Designing a minibinder for a DUF1257 domain-containing protein

How does a small protein grip a surface that mixes greasy side chains with polar and charged ones? It has to cover the former without stripping the latter of hydrogen-bond partners. Our target, a DUF1257 domain-containing protein, poses this problem at a site built from strands, helix and loops. All structures and binding effects here are computed, and none is measured.

Target sequence: MSHIVTITTQIRDPIALNSACTRLSLPLPTIGTANLFSTEATGHCVQLPEWRYPVVCHLETGQLSYDNFEGRWGDQRHLNRLVQAYAVEKTRLEARRAGHTIVEQALEDGSIKLTVQVGGAA

Starting binder, 72 residues: VSLERRRIIFEIVGPDVALRVRIEADGRETVTIVERRGEPIRRIRVRRVRSPALRAAVREFARWFDIEVEFD

Predicted starting complex, target first:
Amino acid sequence: MSHIVTITTQIRDPIALNSACTRLSLPLPTIGTANLFSTEATGHCVQLPEWRYPVVCHLETGQLSYDNFEGRWGDQRHLNRLVQAYAVEKTRLEARRAGHTIVEQALEDGSIKLTVQVGGAA
Amino acid sequence: VSLERRRIIFEIVGPDVALRVRIEADGRETVTIVERRGEPIRRIRVRRVRSPALRAAVREFARWFDIEVEFD
Repeated sequence: MSHIVTITTQIRDPIALNSACTRLSLPLPTIGTANLFSTEATGHCVQLPEWRYPVVCHLETGQLSYDNFEGRWGDQRHLNRLVQAYAVEKTRLEARRAGHTIVEQALEDGSIKLTVQVGGAA
Repeated sequence: VSLERRRIIFEIVGPDVALRVRIEADGRETVTIVERRGEPIRRIRVRRVRSPALRAAVREFARWFDIEVEFD
């Protein structure tokens, strides 16, 4: 019996992934092999709050492998927050590398608005 | 031609939306890109955008997230 899920995401940058974990007050990812109830998976392992097994990030493809047994072993919303935090931190990382100005605003509904001023500020 | 600021405005949220991006240049033209949760965008085709500044901003956003872009 297998309830392992593999989804494809944009999560491919290890620096942004580390920053996302820090943003969410999660342990930093560990690189290695994790047990996912019925199999093993190797990659950047992220421990989400109250999840029985970690999410394994395959940065080469952006695939995530996990087994939360349709929510019974971990609330899907914690994974959704990780994906959100990654997009925020990847955007911040790239804007900083390019010398762009960025403003972050948390909205009342839990969304995050980033405004990146692109281009020749000089 | 006046100096125009270019902006990329991200709204990162929603039960069904992982990322909503509005890319602006020259005060007049925008490109809006919506990524649904679990369905990462790998390729976009952008139509009717002639501004070099807007095209450059779209290419930069696409590079950040490993998205292939084509302008028609």

Mutations are always in the binder. Each mutant is made from, and compared with, the best design so far, called the reference.

1. Problem: What do I9V in the first strand, E60D and F65L in the helix, and D66S just beyond it do together? Solution: Computed binding goes down. Val9 and Leu65 keep their packing partners, but the shorter Asp60 loses the hydrogen bond and packing that Glu60 makes with target His100. Binder Glu35 also loses its bond to target Gln10. Either loss could contribute.

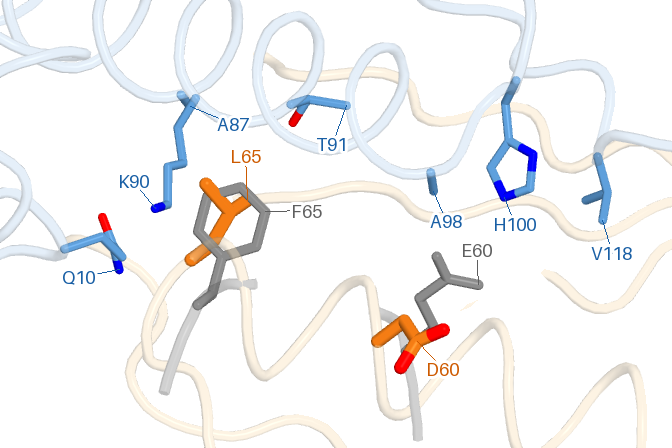
F65L and E60D near target Gln10, Lys90 and His100, with old side chains gray, new ones orange and target residues blue. Each close-up shows one of several predicted models, with close polar atoms joined by dashes; some don't hold up in repeat predictions, and the text doesn't count them.

2. Problem: What follows from I8V in the first strand, I12R and R42A in loops, and E60V? Solution: The mutant comes out far behind in the prediction. It cannot be placed reliably, so only the old contacts offer clues. A charged arginine plausibly suits target Ala87 and Val88 less well than Ile12 does, and valine cannot reproduce Glu60's side-chain hydrogen bond.

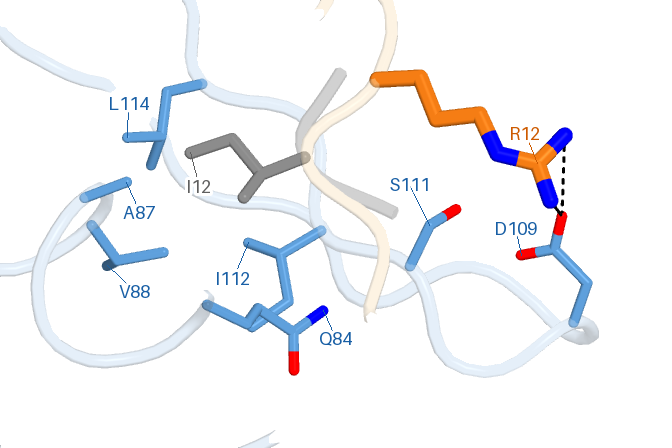
I12R with target Gln84, Ala87, Val88 and Ile112.

3. Problem: How does E35F, in the third strand, fare? Solution: It is expected to hurt. Glu35 hydrogen-bonds to target Gln10, whereas phenylalanine merely rests against it, suggesting that this amide prefers a polar partner here. Binder Arg6 also loses its backbone bond to target Val118.

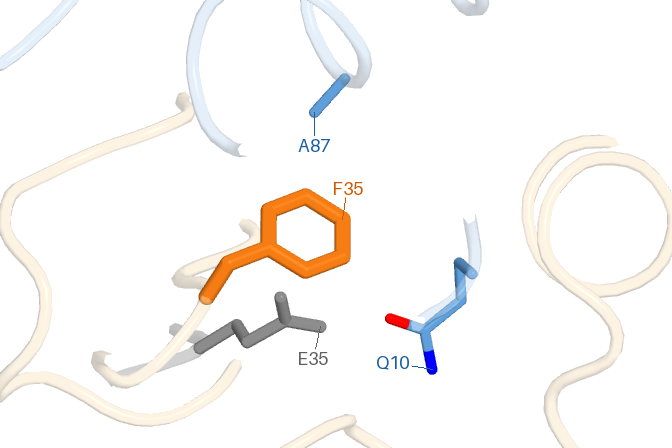
E35F beside target Gln10 and Ala87, with the old binder laid onto the new pose.

4. Problem: What about R6V and E11M in the first strand, with I12F and D66E? Solution: The modelled interaction gets weaker. Ile12 lies against target Gln84, Ala87 and Val88, but Phe12 only grazes target Ile112, perhaps because the ring fits poorly. The binder shifts and loses contacts with target Gln10, although Glu66 gains a salt bridge to target Arg12.

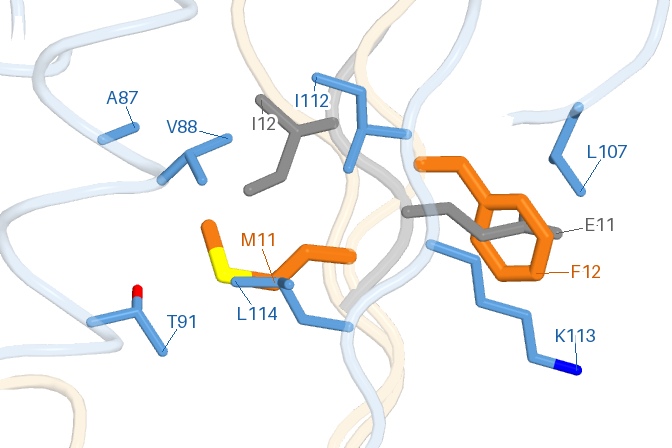
I12F and E11M near target Val88, Ile112 and Lys113.

5. Problem: What happens when F10V shrinks a side chain in the first strand? Solution: Computed binding goes up, and this mutant becomes the reference. Val10 keeps the backbone bond to target Leu114 but gives up the ring's packing on target Thr91, Leu114 and Val116. Binder Trp64 moves from target Ala95 and His100 onto Thr91 and Val116, so the gain may come from making room for tryptophan.

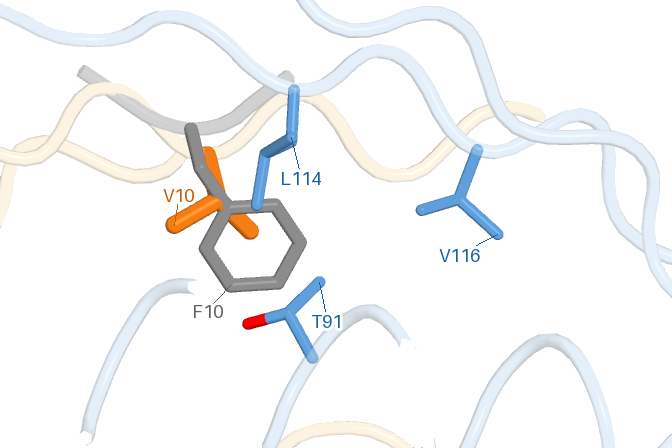
F10V facing target Thr91, Leu114 and Val116.

6. Problem: Where do R5V and R7M in the first strand, plus R37Y and D66E in loops, take us? Solution: They are predicted to diminish binding. All four positions keep their target partners, Gln117, Asn80 and Arg12, so the direct contacts explain little. Elsewhere, binder Trp64 leaves target Val116, and binder Arg22 approaches the likewise positive target Lys113.

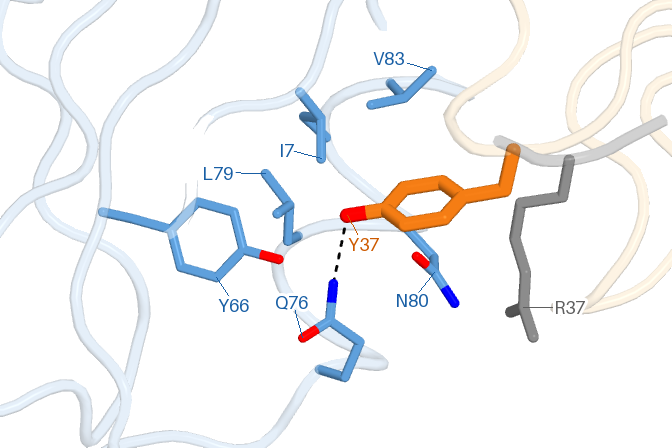
R37Y near target Gln76, Asn80 and Val83.

7. Problem: What does I9M do alone? Solution: Computed binding stays about level, and the reference stands. The side chain trades target Lys113 for Thr115, while binder Gly14 gains a backbone bond to target Ser111. Position 9 seems to accept either a branched or a flexible nonpolar residue.

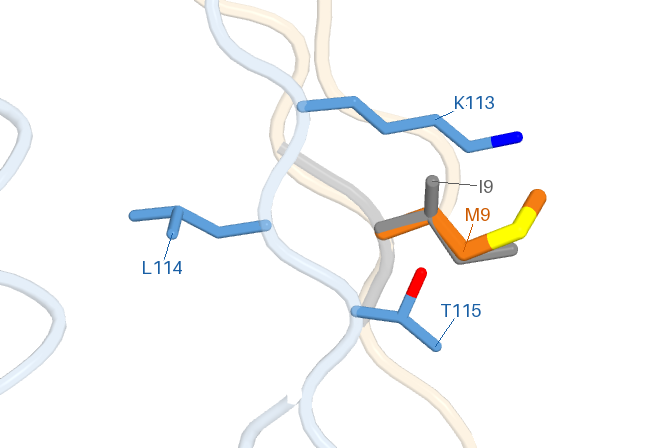
I9M beside target Lys113, Leu114 and Thr115.

8. Problem: What if E60N replaces an acid in the helix with an amide? Solution: The modelled interaction gets much weaker. Asn60 has no steady target contact, whereas Glu60 both hydrogen-bonds to and leans on target His100. Binder Trp64 also loses target Val116. This single mutation shows that position 60 matters, probably through glutamate's reach, its charge or both.

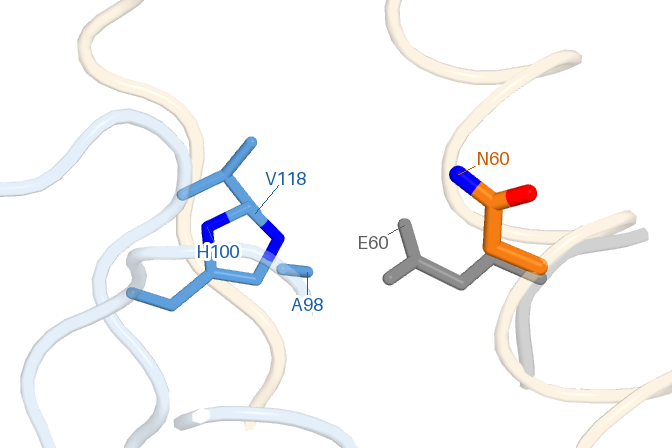
E60N near target Ala98, His100 and Val118.

9. Problem: How does the first strand respond to R6Y, R7T, I9T and V10F? Solution: Computed binding goes up sharply, and all four mutations pass into the new reference. The strand slides by two residues, so that binder positions 4, 6, 8 and 10 pair with the backbones of target Val118, Val116, Leu114 and Ile112. Tyr6 covers both valines, and the threonines, well suited to strands, lie against target Lys113. Phe10 takes over Ile12's original site, touching target Ala87, Val88, Thr91 and Leu114. This new setting may reconcile the result with mutant 5, though no single mutation can claim the gain.

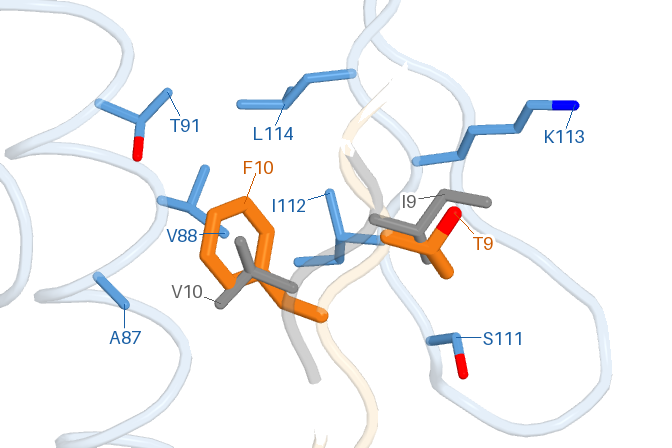
V10F and I9T near target Ala87, Val88 and Lys113, with the old binder laid onto the new pose.

10. Problem: What comes of E4D, Y6G and T9I, in and before that strand, together with D66G? Solution: The mutant falls far behind in the prediction. Asp4 loses the backbone bond to target Val118, Tyr6's packing disappears, and the strand slips back to its earlier pairing. Glycine, flexible and without a side chain, may be unable to hold the alignment.

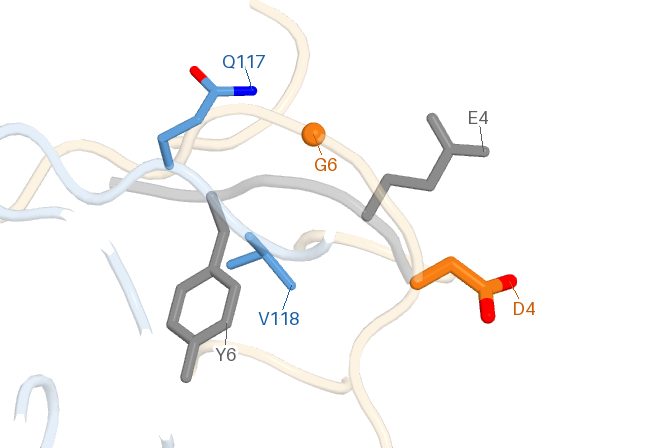
Y6G and E4D by target Gln117 and Val118, with the old binder laid onto the new pose.

11. Problem: And T7W, T9Q, F10V and E60Q? Solution: These are expected to hurt greatly. The pose shifts, and Val10 misses target Ala87, Thr91 and Leu114, all of which Phe10 reaches, so valine may underfill this site. Gln60 still hydrogen-bonds to target His100 but no longer packs there, and binder Pro40 and Ile41 lose contacts too. The blame cannot be separated.

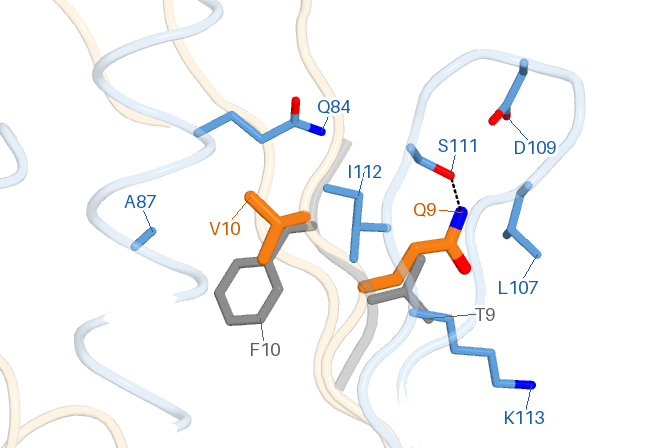
F10V and T9Q near target Gln84, Ala87 and Ser111.

12. Problem: What is the effect of trimming a loop residue with I41V? Solution: Predicted binding is essentially unchanged, and the reference keeps Ile41. Both residues bond to target Gln10 through the backbone, which presumably makes the extra carbon unimportant.

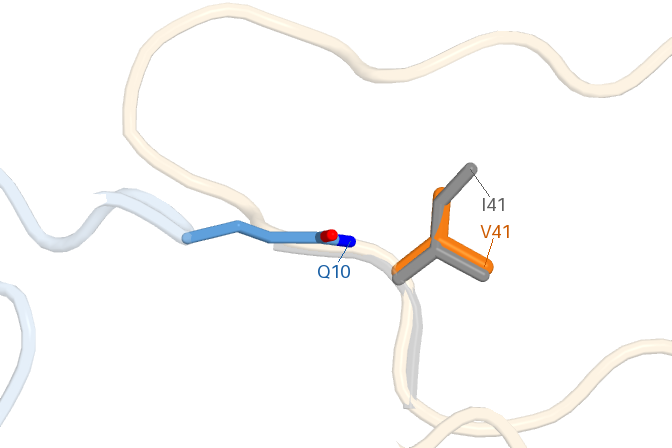
I41V beside target Gln10.

13. Problem: How does R42F fare next door? Solution: Computed binding goes down. Arginine and phenylalanine both only brush the target, but binder Pro40 loses its contact with target Gln10. The cost may be indirect, through the loop's shape.

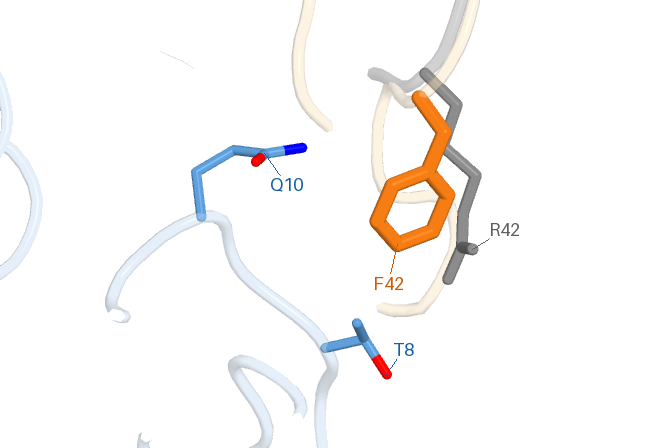
R42F near target Thr8 and Gln10.

14. Problem: What does I67Q do in the loop after the helix? Solution: It is predicted to diminish binding. Either residue scarcely meets target Gln10, yet binder Pro40 loses target Thr9 and Gln10, and binder Leu3 loses target Val118. Ile67 may support the binder's own packing. A new salt bridge from binder Asp66 to target Arg12 does not compensate.

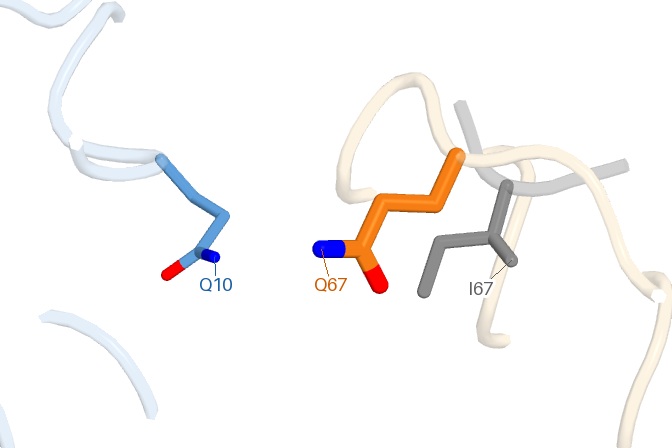
I67Q near target Gln10.

15. Problem: Suppose we combine the loop mutations I12D, P40S and I41P with E60R? Solution: The modelled interaction gets weaker. In a shifted pose, position 12 leaves target Asn80, Arg81 and Gln84 for Gly110. Ser40 loses proline's packing, and Pro41, lacking a backbone NH, no longer bonds to target Gln10. Arg60 touches target His100 without a hydrogen bond. Any of these could contribute.

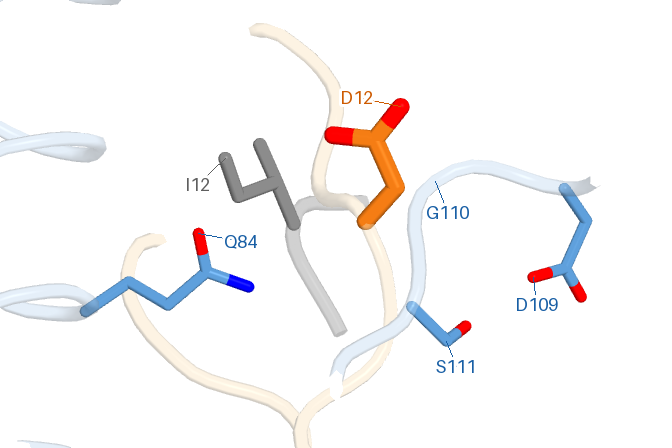
I12D near target Gln84, Asp109 and Gly110, with the old binder laid onto the new pose.

16. Problem: What should we expect from E4R, R5K, I12E and I67M? Solution: The prediction is about even, so the reference stays. Arg4 keeps the backbone bond to target Val118 despite the reversed charge. Position 12 again moves to target Gly110, but binder Val13 now meets target Asn80 and Val83, possibly making up the difference.

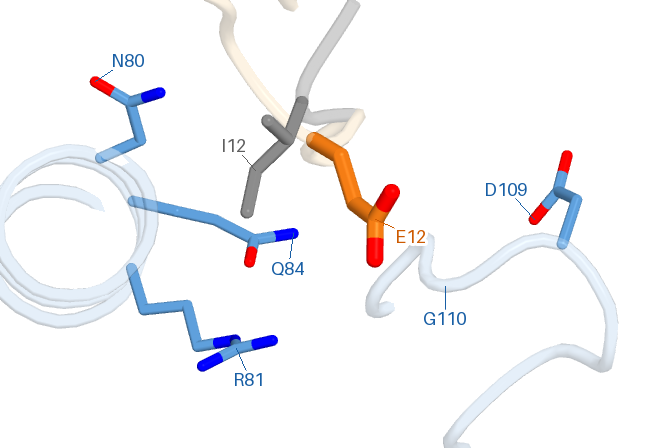
I12E with target Asn80, Arg81, Gln84 and Gly110.

17. Problem: What results from I8H and R42K, with E60A and F61G in the helix? Solution: Computed binding drops steeply. No trustworthy pose emerges, so any explanation is tentative. Alanine cannot make Glu60's bond to target His100, glycine may loosen the helix, and histidine may disturb the strand where Ile8 pairs with target Leu114.

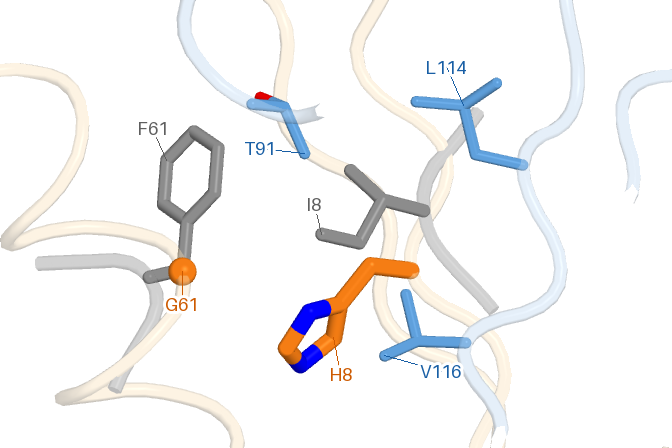
I8H and F61G near target Thr91, Leu114 and Val116, with the mutant laid onto the reference pose.

The best design is mutant 9, which comes out far ahead of the start in the prediction. It differs by R6Y, R7T and I9T, since position 10 returns to phenylalanine.

Final sequence: VSLERYTITFEIVGPDVALRVRIEADGRETVTIVERRGEPIRRIRVRRVRSPALRAAVREFARWFDIEVEFD

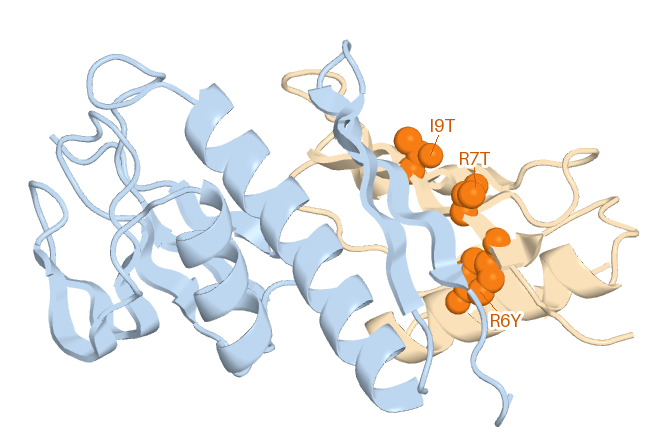
The final complex, with the target pale blue, the binder pale orange and side chains that differ from the start as orange spheres.

So what does this target want? The predictions favor a binder strand whose positions 4, 6, 8 and 10 pair with the target backbone from Val118 to Ile112. In that alignment, they favor an aromatic residue at 6 over target Val116 and Val118, another at 10 between the target's helix and strand, and threonines at 7 and 9, although these are supported only as a set. In the binder's helix, glutamate at 60, facing target His100, has the strongest evidence from a single mutation, while Trp64 and Phe65 supply broad packing against the target's helix. Near target Gln10, the predictions favor keeping binder Pro40's packing and the backbone bond at 41, where isoleucine or valine serves.

They argue against phenylalanine at binder positions 35 and 42, glutamine at 67 and replacing Glu60, and less certainly against glycine at 6. The preferred size at position 10 appears to depend on how the strands pair, so check that alignment before choosing its side chain.